# Fitting a minibinder to an ACT domain-containing protein

A protein surface that mixes greasy side chains with charged ones poses an awkward chemical problem. A binder has to cover the nonpolar patches without stripping water from charges it cannot pair, and any exposed backbone needs hydrogen-bond partners too. Here the surface belongs to an ACT domain-containing protein from Mucilaginibacter, and the binder is a 65-residue miniprotein.

Target sequence, possibly one domain of the protein: MEYVLKKMMWENNNELFIMKKSYVLTIKSEDRPGLLHLITGIIERRLLKIKSLSLAPTDVSFITLISIELNATEKEITLLALKLENLIEVLQVEVKLYDQALCLRATYFKLDKALLDKAQFSVLNKYGAVIVNWSSESFLAAKYGSDASILNLYNELDGPHLLGFIQTGLITDTDLIGEEESSVISRLAA

Starting binder: MTVYELILTSEDGDVLHFVLTADDLLDLPDASPEAIVQLAEGRPVRGVDEDGKRYVAQATKRRVN

Folding the sequences together gives this model.
């Protein structure tokens, strides 16, 4: 640390946002054993509750993407992101407000065949849900969409025919814009 | 790897340049957590050196490689 920085007295500022908000934390990292345990440990030591988590490979070999939904203050999420950026395996960290991100989930609705009528099948079509499996007494309908869309379908299906509901963590429109710059100049020169 | 390019501009117009890791920013001496967060977010933060000279600091997050 440079001498000037070691002796600098920084002005205190208490105008940070103190209200908790919903954030999506996106982590681009090398795919290494133990990384998820390390990341979740850091989050839990800061007394933050993970609302949802998705880990999946990317189209680049040995690179994984982790999306974590958290309620936190601006201070909490920013300090967490700084801590994660220090991890040698972590290449980039992105923080987005949930309300400013395009978040999608997959869900399964398990439905009782005996209690359904044609109107309830029309509701599935209205929300773009598709039947993906049948058993002797039930079937599964798959829905992919926003939380608002999923909630609306749930509320229309809620009743004695709804036997089960599960959902995944989320994916989001990440702004981890890659190494590629705008190539307007290189396209014109070609 | 992510770094923070920290630029301090003094009241006299002097400009100081530093390249900090996230760990360096977290360990910034005599900085409150609030100051660290504001720097990490790209907001200007005021500082005073040991001689009483005033600076405005601002950090830009950059990707190296």
């Amino acid at each position: 640390m440079e001498y000037v920085l070691k002796k600098m007295m920084w002005e205190n500022n208490n105008e940070l946002f103190i209200m908790k908000k919903s954030y999506v934390l996106t982590i681009k990292s090398e795919d290494r054993p133990g990384l998820l345990h390390l990341i979740t440990g850091i989050i839990e030591r800061r007394l933050l509750k993970i609302k949802s988590l998705s880990l999946a490979p990317t189209d680049v070999s040995f690179i994984t993407l982790i999306s974590i939904e958290l309620n936190a203050t601006e201070k909490e999420i920013t300090l967490l992101a700084l801590k994660l950026e220090n991890l040698i395996e972590v290449l980039q960290v992105e923080v987005k407000l949930y309300d400013q991100a395009l978040c999608l989930r997959a869900t399964y609705f398990k439905l009782d065949k005996a209690l359904l009528d044609k109107a309830q099948f029309s509701v599935l079509n209205k929300y773009g849900a598709v039947i993906v499996n049948w058993s002797s007494e039930s079937f599964l309908a798959a829905k992919y969409g926003s939380d608002a869309s999923i909630l609306n379908l749930y509320n229309e299906l809620d009743g004695p025919h709804l036997l089960g509901f599960i959902q995944t963590g989320l994916i989001t429109d990440t702004d981890l814009i890659g190494e590629e710059e705008s190539s307007v100049i290189s396209r014109l020169a070609a | 790897m992510t770094v923070y390019e920290l630029i301090l501009t003094s009241e006299d117009g002097d400009v100081l340049h530093f390249v900090l890791t996230a760990d360096d920013l977290l360990d910034l001496p005599d900085a409150s957590p609030e100051a660290i967060v504001q720097l990490a977010e790209g907001r200007p933060v005021r500082g005073v050196d040991e001689d009483g000279k005033r600076y405005v600091a601002q950090a830009t997050k950059r990707r190296v490689n």

All structures and outcomes below are computed from models of the interface, and none is measured. Substitutions always refer to the binder. Each design is built from, and compared with, the best one so far, called the reference. The first reference is the starting binder, which the calculation cannot place on the target with confidence.

## 1. p.Leu28Val + p.Gln38Gly + p.Glu50Asp

This combination is predicted to be damaging. It shortens the binder's loop residues 28 and 50 and puts glycine in its second helix. Glycine tends to loosen helices, but neither version has a reliable pose, so contacts cannot identify the cause.

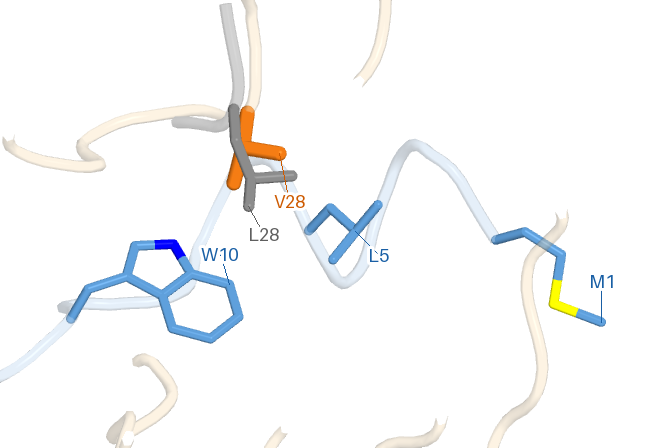
The p.Leu28Val site with target Met1, Leu5 and Trp10; in close-ups, the old side chain is gray, the new one orange and target residues blue. The close-ups each come from a single predicted structure, whose polar contacts are dashed; the description keeps to bonds found in a majority of the models.

## 2. p.Tyr4Asn + p.Phe18Met + p.Ser32Asp

The calculation disfavors these substitutions. The binder's first and second strands each lose an aromatic ring, and a loop gains a negative charge. The rings may supply useful packing, though the docking is too uncertain to tell.

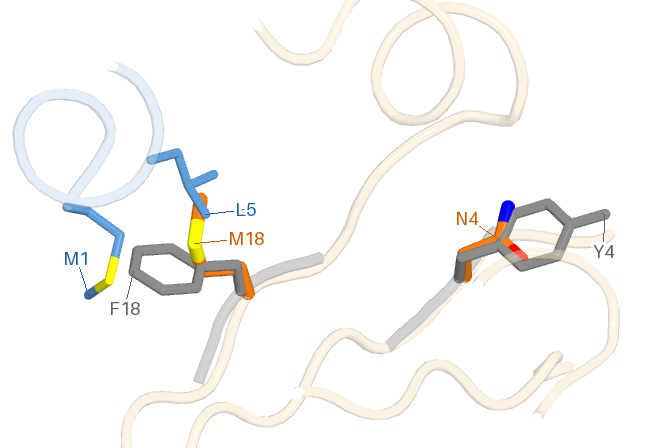
The p.Phe18Met and p.Tyr4Asn sites with target Met1 and Leu5, the old binder overlaid on the new pose.

## 3. p.Asp23Tyr + p.Ser32Glu + p.Glu34Leu

The result is a poorer predicted binder. Each helix trades an acid for a largely nonpolar side chain, while loop position 32 becomes acidic. The added hydrophobic surface does not settle the binder onto the target.

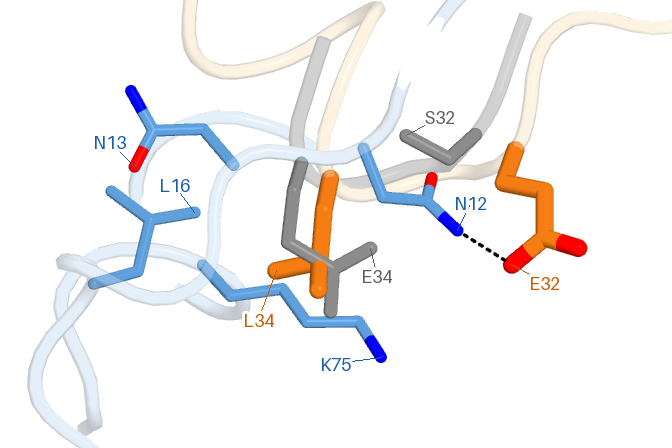
The p.Glu34Leu and p.Ser32Glu sites with target Asn12, Asn13, Leu16 and Lys75.

## 4. p.Glu34Ile

On its own, this substitution is predicted to be damaging. Isoleucine removes a charge from the binder's second helix and is less suited to helices than glutamate. Either could matter, and there are no dependable contacts to decide between them.

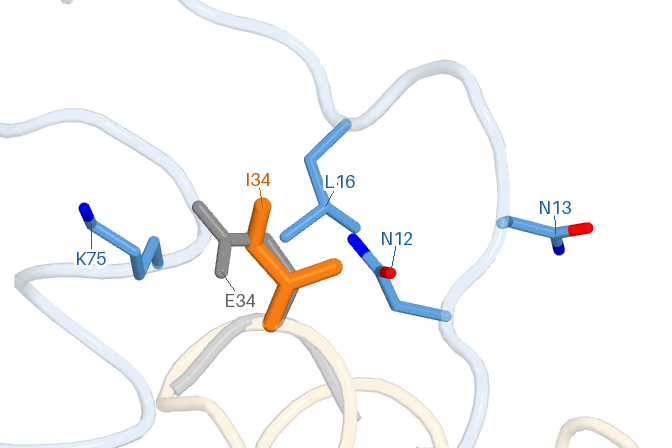
The p.Glu34Ile site with target Asn12, Asn13, Leu16 and Lys75.

## 5. p.Pro33Leu + p.Ala40Phe + p.Arg46Val

The calculation disfavors this set. The binder's second helix gains bulky hydrophobic groups and its third strand loses a positive charge. Its placement remains unresolved, leaving the decline unexplained.

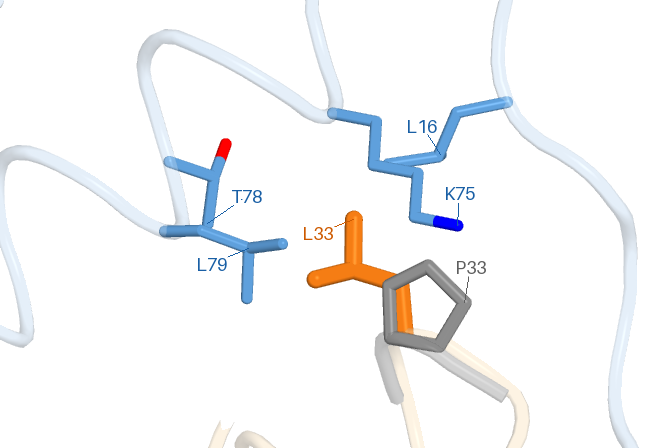
The p.Pro33Leu site with target Leu16, Lys75, Thr78 and Leu79, the old binder overlaid on the new pose.

## 6. p.Leu28Asp

This single change gives a poorer predicted binder. A hydrophobic residue in the binder's loop becomes a short acid, again without a trustworthy pose. Valine here also belongs to a disfavored design, so leucine's size may be useful.

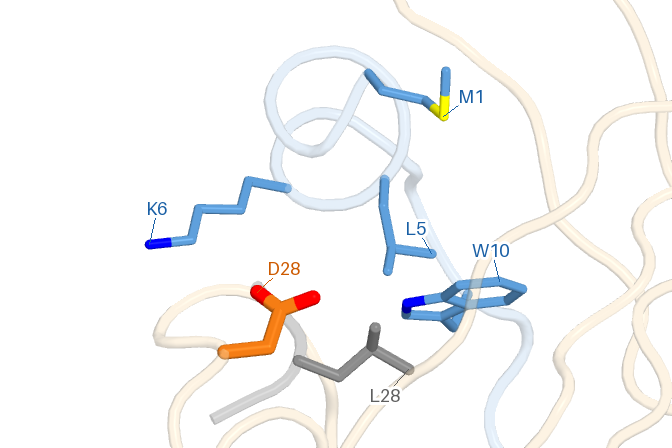
The p.Leu28Asp site with target Met1, Leu5, Lys6 and Trp10.

## 7. p.Glu34Asp

Conservative as it is, this substitution is disfavored by the calculation. Aspartate keeps the charge in the binder's second helix but holds it closer to the backbone. The docking stays uncertain, yet together with the isoleucine result this suggests that glutamate's length and charge may both count.

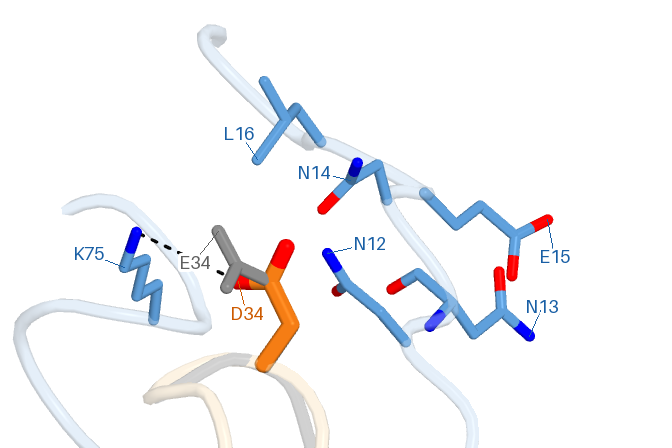
The p.Glu34Asp site with target Asn12, Asn13, Asn14, Glu15, Leu16 and Lys75.

## 8. p.Arg43Ala

The substitution is predicted to be damaging. It removes a long, positive side chain from the loop after the binder's second helix. Neither model is firm enough to name a lost partner.

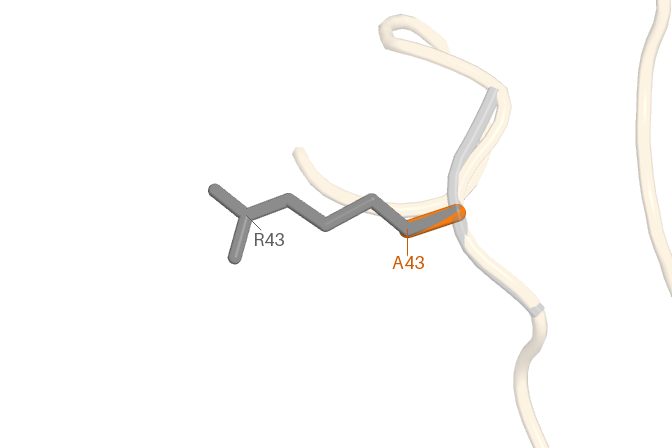
The p.Arg43Ala site, the old binder overlaid on the new pose, with no target residue near enough to draw.

## 9. p.Val37Ala + p.Glu41Asp + p.Arg63Asp

Together these make a poorer predicted binder. Two side chains in the binder's second helix shrink, and a charge in its fourth strand is reversed. No credible pose emerges, so the starting binder remains the reference.

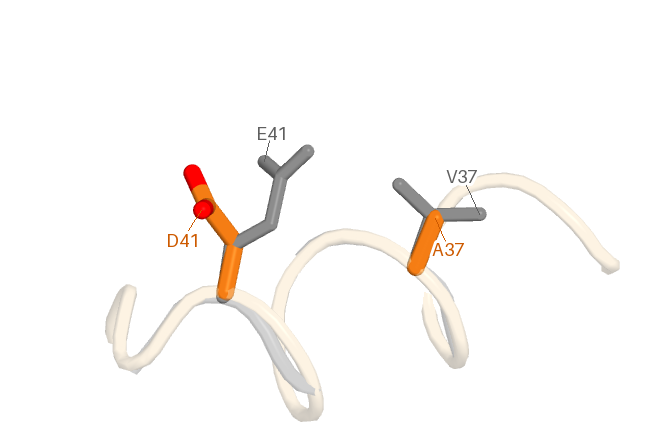
The p.Val37Ala and p.Glu41Asp sites, the old binder overlaid on the new pose, with no target residue near enough to draw.

## 10. p.Glu41Leu

The modelled interface improves greatly. The binder now has a well-defined pose, with Leu41 in its second helix resting against Glu74 and Thr78 on a target helix.

In this arrangement, the original glutamate would bring its negative charge close to target Glu74. Leucine probably removes that repulsion while covering the threonine methyl group and the hydrocarbon stem of Glu74. The aspartate in design 9, which keeps the charge, fits this reading. This design becomes the reference.

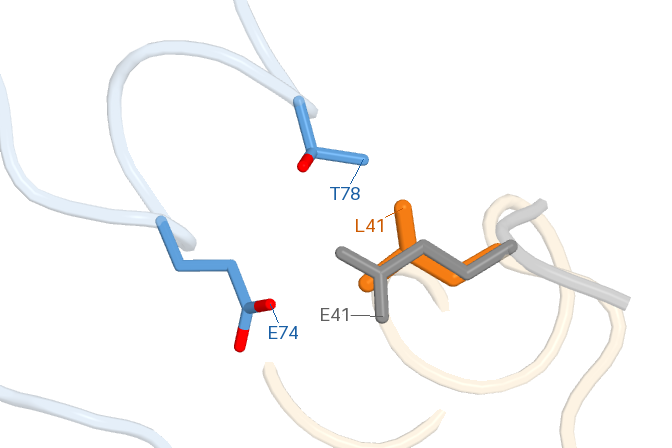
The p.Glu41Leu site with target Glu74 and Thr78.

## 11. p.Tyr4Arg + p.Ala22Ser + p.Val48Thr

These substitutions are predicted to be advantageous. In the binder's first strand, Tyr4 touches target Leu82 and hydrogen-bonds to Glu85, whereas Arg4 gives up the packing and forms a salt bridge with Glu85. In the first helix, Ser22 keeps alanine's contact with target Leu82 and adds a hydrogen bond to the same glutamate.

Thr48, in the third strand, preserves valine's backbone hydrogen bond with target Met9, while binder Leu28 loses contact with target Leu5. Better pairing of Glu85 is a plausible source of the gain, although no substitution is tested alone. All three enter the reference.

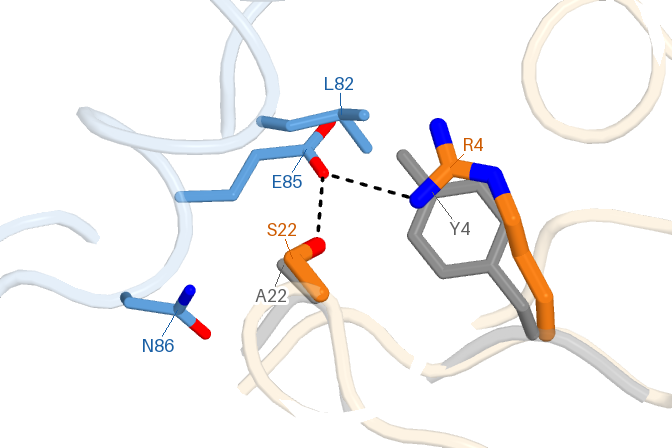
The p.Ala22Ser and p.Tyr4Arg sites with target Leu82, Glu85 and Asn86.

## 12. p.Gln38Asn

This substitution is predicted to be tolerated, with essentially no change. Gln38, in the binder's second helix, leans on target Leu16, and the shorter asparagine makes no lasting contact. That packing apparently contributes little. The reference keeps glutamine.

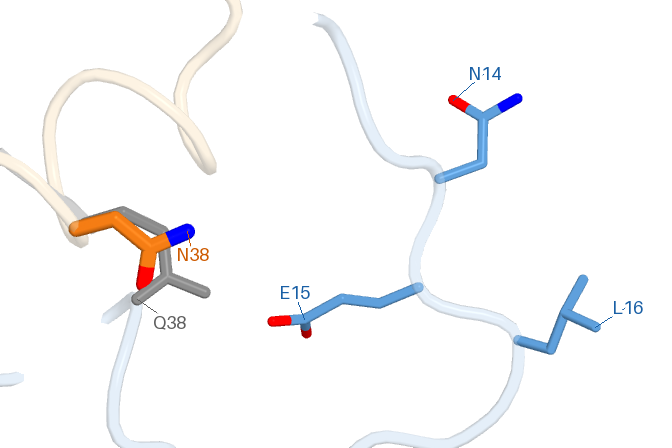
The p.Gln38Asn site with target Asn14, Glu15 and Leu16.

## 13. p.Ala31Leu + p.Gln38His + p.Arg46Phe

The modelled interface deteriorates. In the binder's third strand, Phe46 retains arginine's packing and backbone hydrogen bond with target Glu11 but cannot form its salt bridge. Leu31 touches target Trp10, as alanine does. His38 keeps the contact with target Leu16, adds one with Asn14 and hydrogen-bonds to the Glu15 backbone.

Elsewhere, binder Leu28 shifts from target Trp10 to Leu5, binder Val45 meets Trp10, and the backbone of binder Asp30 bonds to target Asn12. The lost salt bridge or the rearrangement around Trp10 may outweigh these additions. The reference stands.

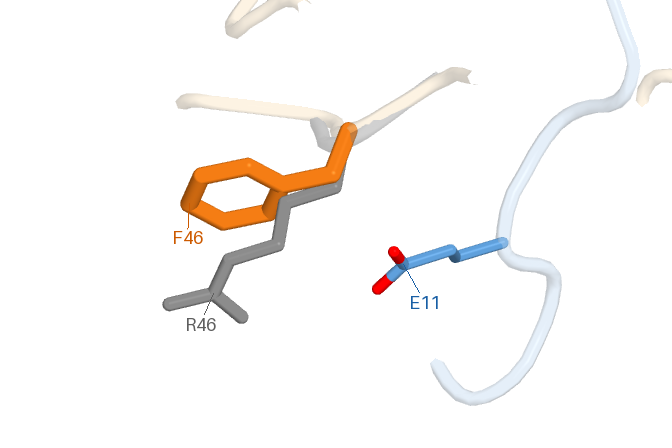
The p.Arg46Phe site with target Glu11.

## 14. p.Asp24Glu

The calculation is indifferent to this change. Either acid, in the binder's first helix, only grazes target Met1, so the extra methylene finds little to do. The substitution is not kept.

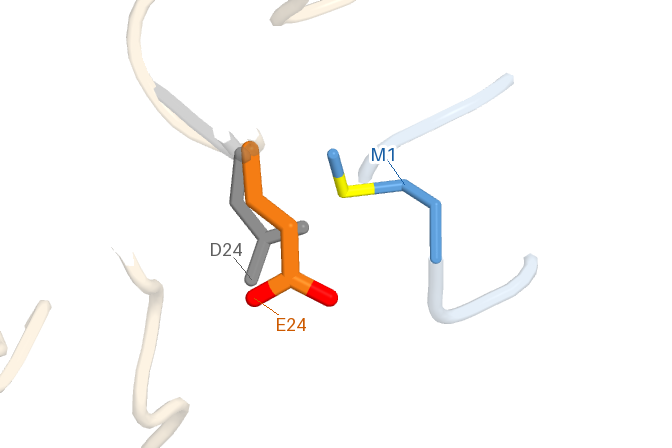
The p.Asp24Glu site with target Met1.

## 15. p.Gly47Ala

Alanine is predicted to be tolerated, with no clear gain. Gly47, in the binder's third strand, skims target Met8, Met9 and Trp10, while the new methyl group sits against Trp10. Binder Leu8 also reaches target Met8, and binder Leu39 reaches Trp10. The contacts do not explain why this extra packing brings no benefit, and the reference is unchanged.

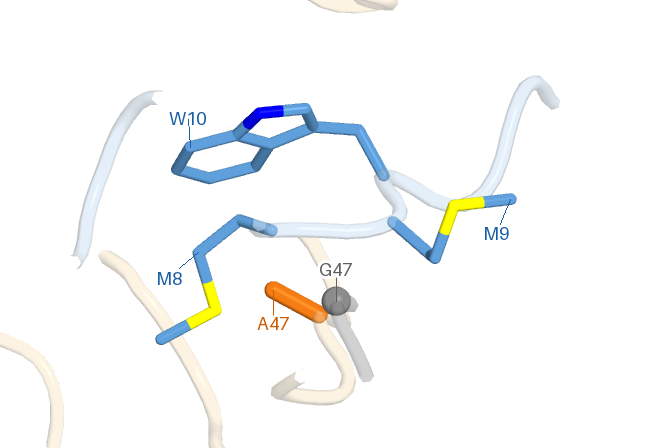
The p.Gly47Ala site with target Met8, Met9 and Trp10.

## 16. p.Asp24Glu + p.Asp30Asn + p.Pro33Asp

This combination is favored by the calculation. In the binder's loop, Asp30 only brushes target Lys6, Met8 and Trp10, whereas Asn30 hydrogen-bonds to the backbone of Lys6 and Met8 and lies against Met9. Unlike aspartate, asparagine can donate hydrogen bonds to backbone carbonyls, which may explain the closer fit.

In the second helix, Asp33 turns proline's glancing contact with target Lys75 and Leu79 into packing. Glu24 now rests on target Met1. Since p.Asp24Glu alone is neutral, the gain probably involves positions 30 or 33, but their shares cannot be separated. All three are carried forward.

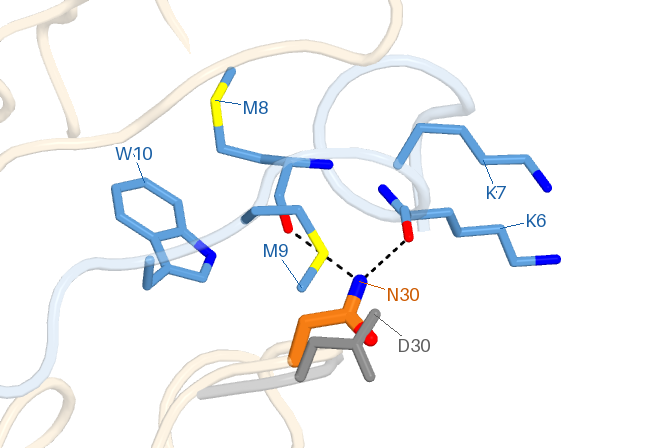
The p.Asp30Asn site with target Lys6, Lys7, Met8, Met9 and Trp10.

## 17. p.Asp23Glu + p.Leu28Ala + p.Ala40Val

The modelled interface deteriorates sharply. In the binder's first helix, Glu23 keeps the backbone hydrogen bond to target Asn86 but loses aspartate's side-chain bond and packing there. Loop residue 28, cut down to alanine, leaves target Trp10 and scarcely reaches Met1. Val40, in the second helix, adds target Thr78 to alanine's contact with Leu82.

The losses spread: the hydrogen bonds from binder Pro29 to target Trp10 and from binder Asn30 to the target Met8 backbone disappear, as does the salt bridge between binder Arg46 and target Glu11. Binder Leu6 and Leu20 newly touch target Leu5. Removing Leu28 may unseat the loop, though the other substitutions could also be responsible. None is kept.

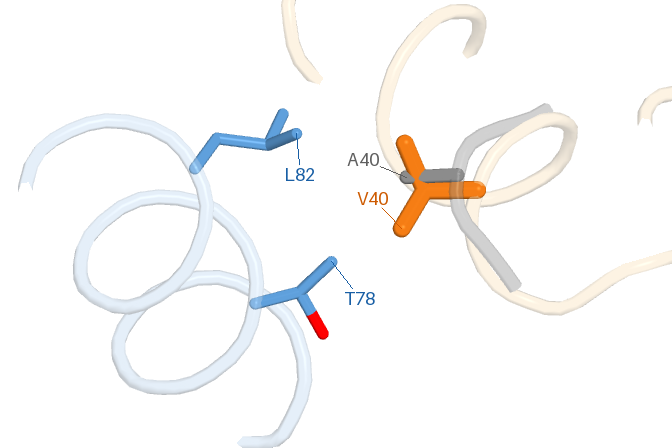
The p.Ala40Val site with target Thr78 and Leu82.

## The resulting binder

Design 16 is the best overall, a far better predicted binder than the start, with a confidently modelled interface. It carries p.Tyr4Arg + p.Ala22Ser + p.Asp24Glu + p.Asp30Asn + p.Pro33Asp + p.Glu41Leu + p.Val48Thr.

Final sequence: MTVRELILTSEDGDVLHFVLTSDELLDLPNASDEAIVQLALGRPVRGTDEDGKRYVAQATKRRVN

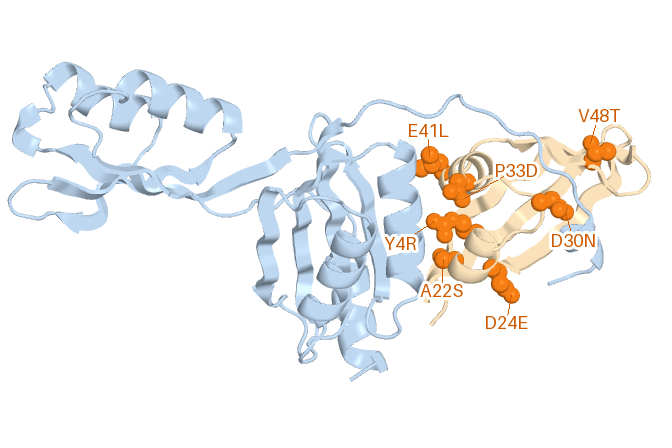
The whole final complex, with the target pale blue, the binder pale orange and the side chains that differ from the start as orange spheres.

## What this target wants

Along the target helix from Glu74 to Asn86, the predictions favor a nonpolar face bordered by polar partners. The clearest preference is for leucine over glutamate at binder position 41, opposite target Glu74 and Thr78. Binder Leu25, Leu26 and Ala40 cover target Leu82, while binder Val37 lies across target Leu16, Lys75, Thr78 and Leu79.

Around that face, the favored model pairs charges. Binder Arg4 and Lys61 meet target Glu85, supported by the hydroxyl of binder Ser22. Binder Arg43, Glu34 and Arg63 pair with target Glu74, Lys75 and Glu181, respectively, and the short binder Asp23 fits target Asn86.

Along the target's N-terminal loop, the predictions favor backbone hydrogen bonds, supplied by the main chain of binder residues 46 and 48 and the amide of Asn30. They also favor a sizeable hydrophobic residue at binder position 28, against target Trp10, and a positive one at 46, beside target Glu11. Several of these preferences rest on grouped substitutions and remain tentative.

The calculations argue against an acid at binder position 41, shrinking Leu28, replacing Glu34 or removing the arginines that face target glutamates. Extra packing alone, as at position 47, brings no clear predicted gain.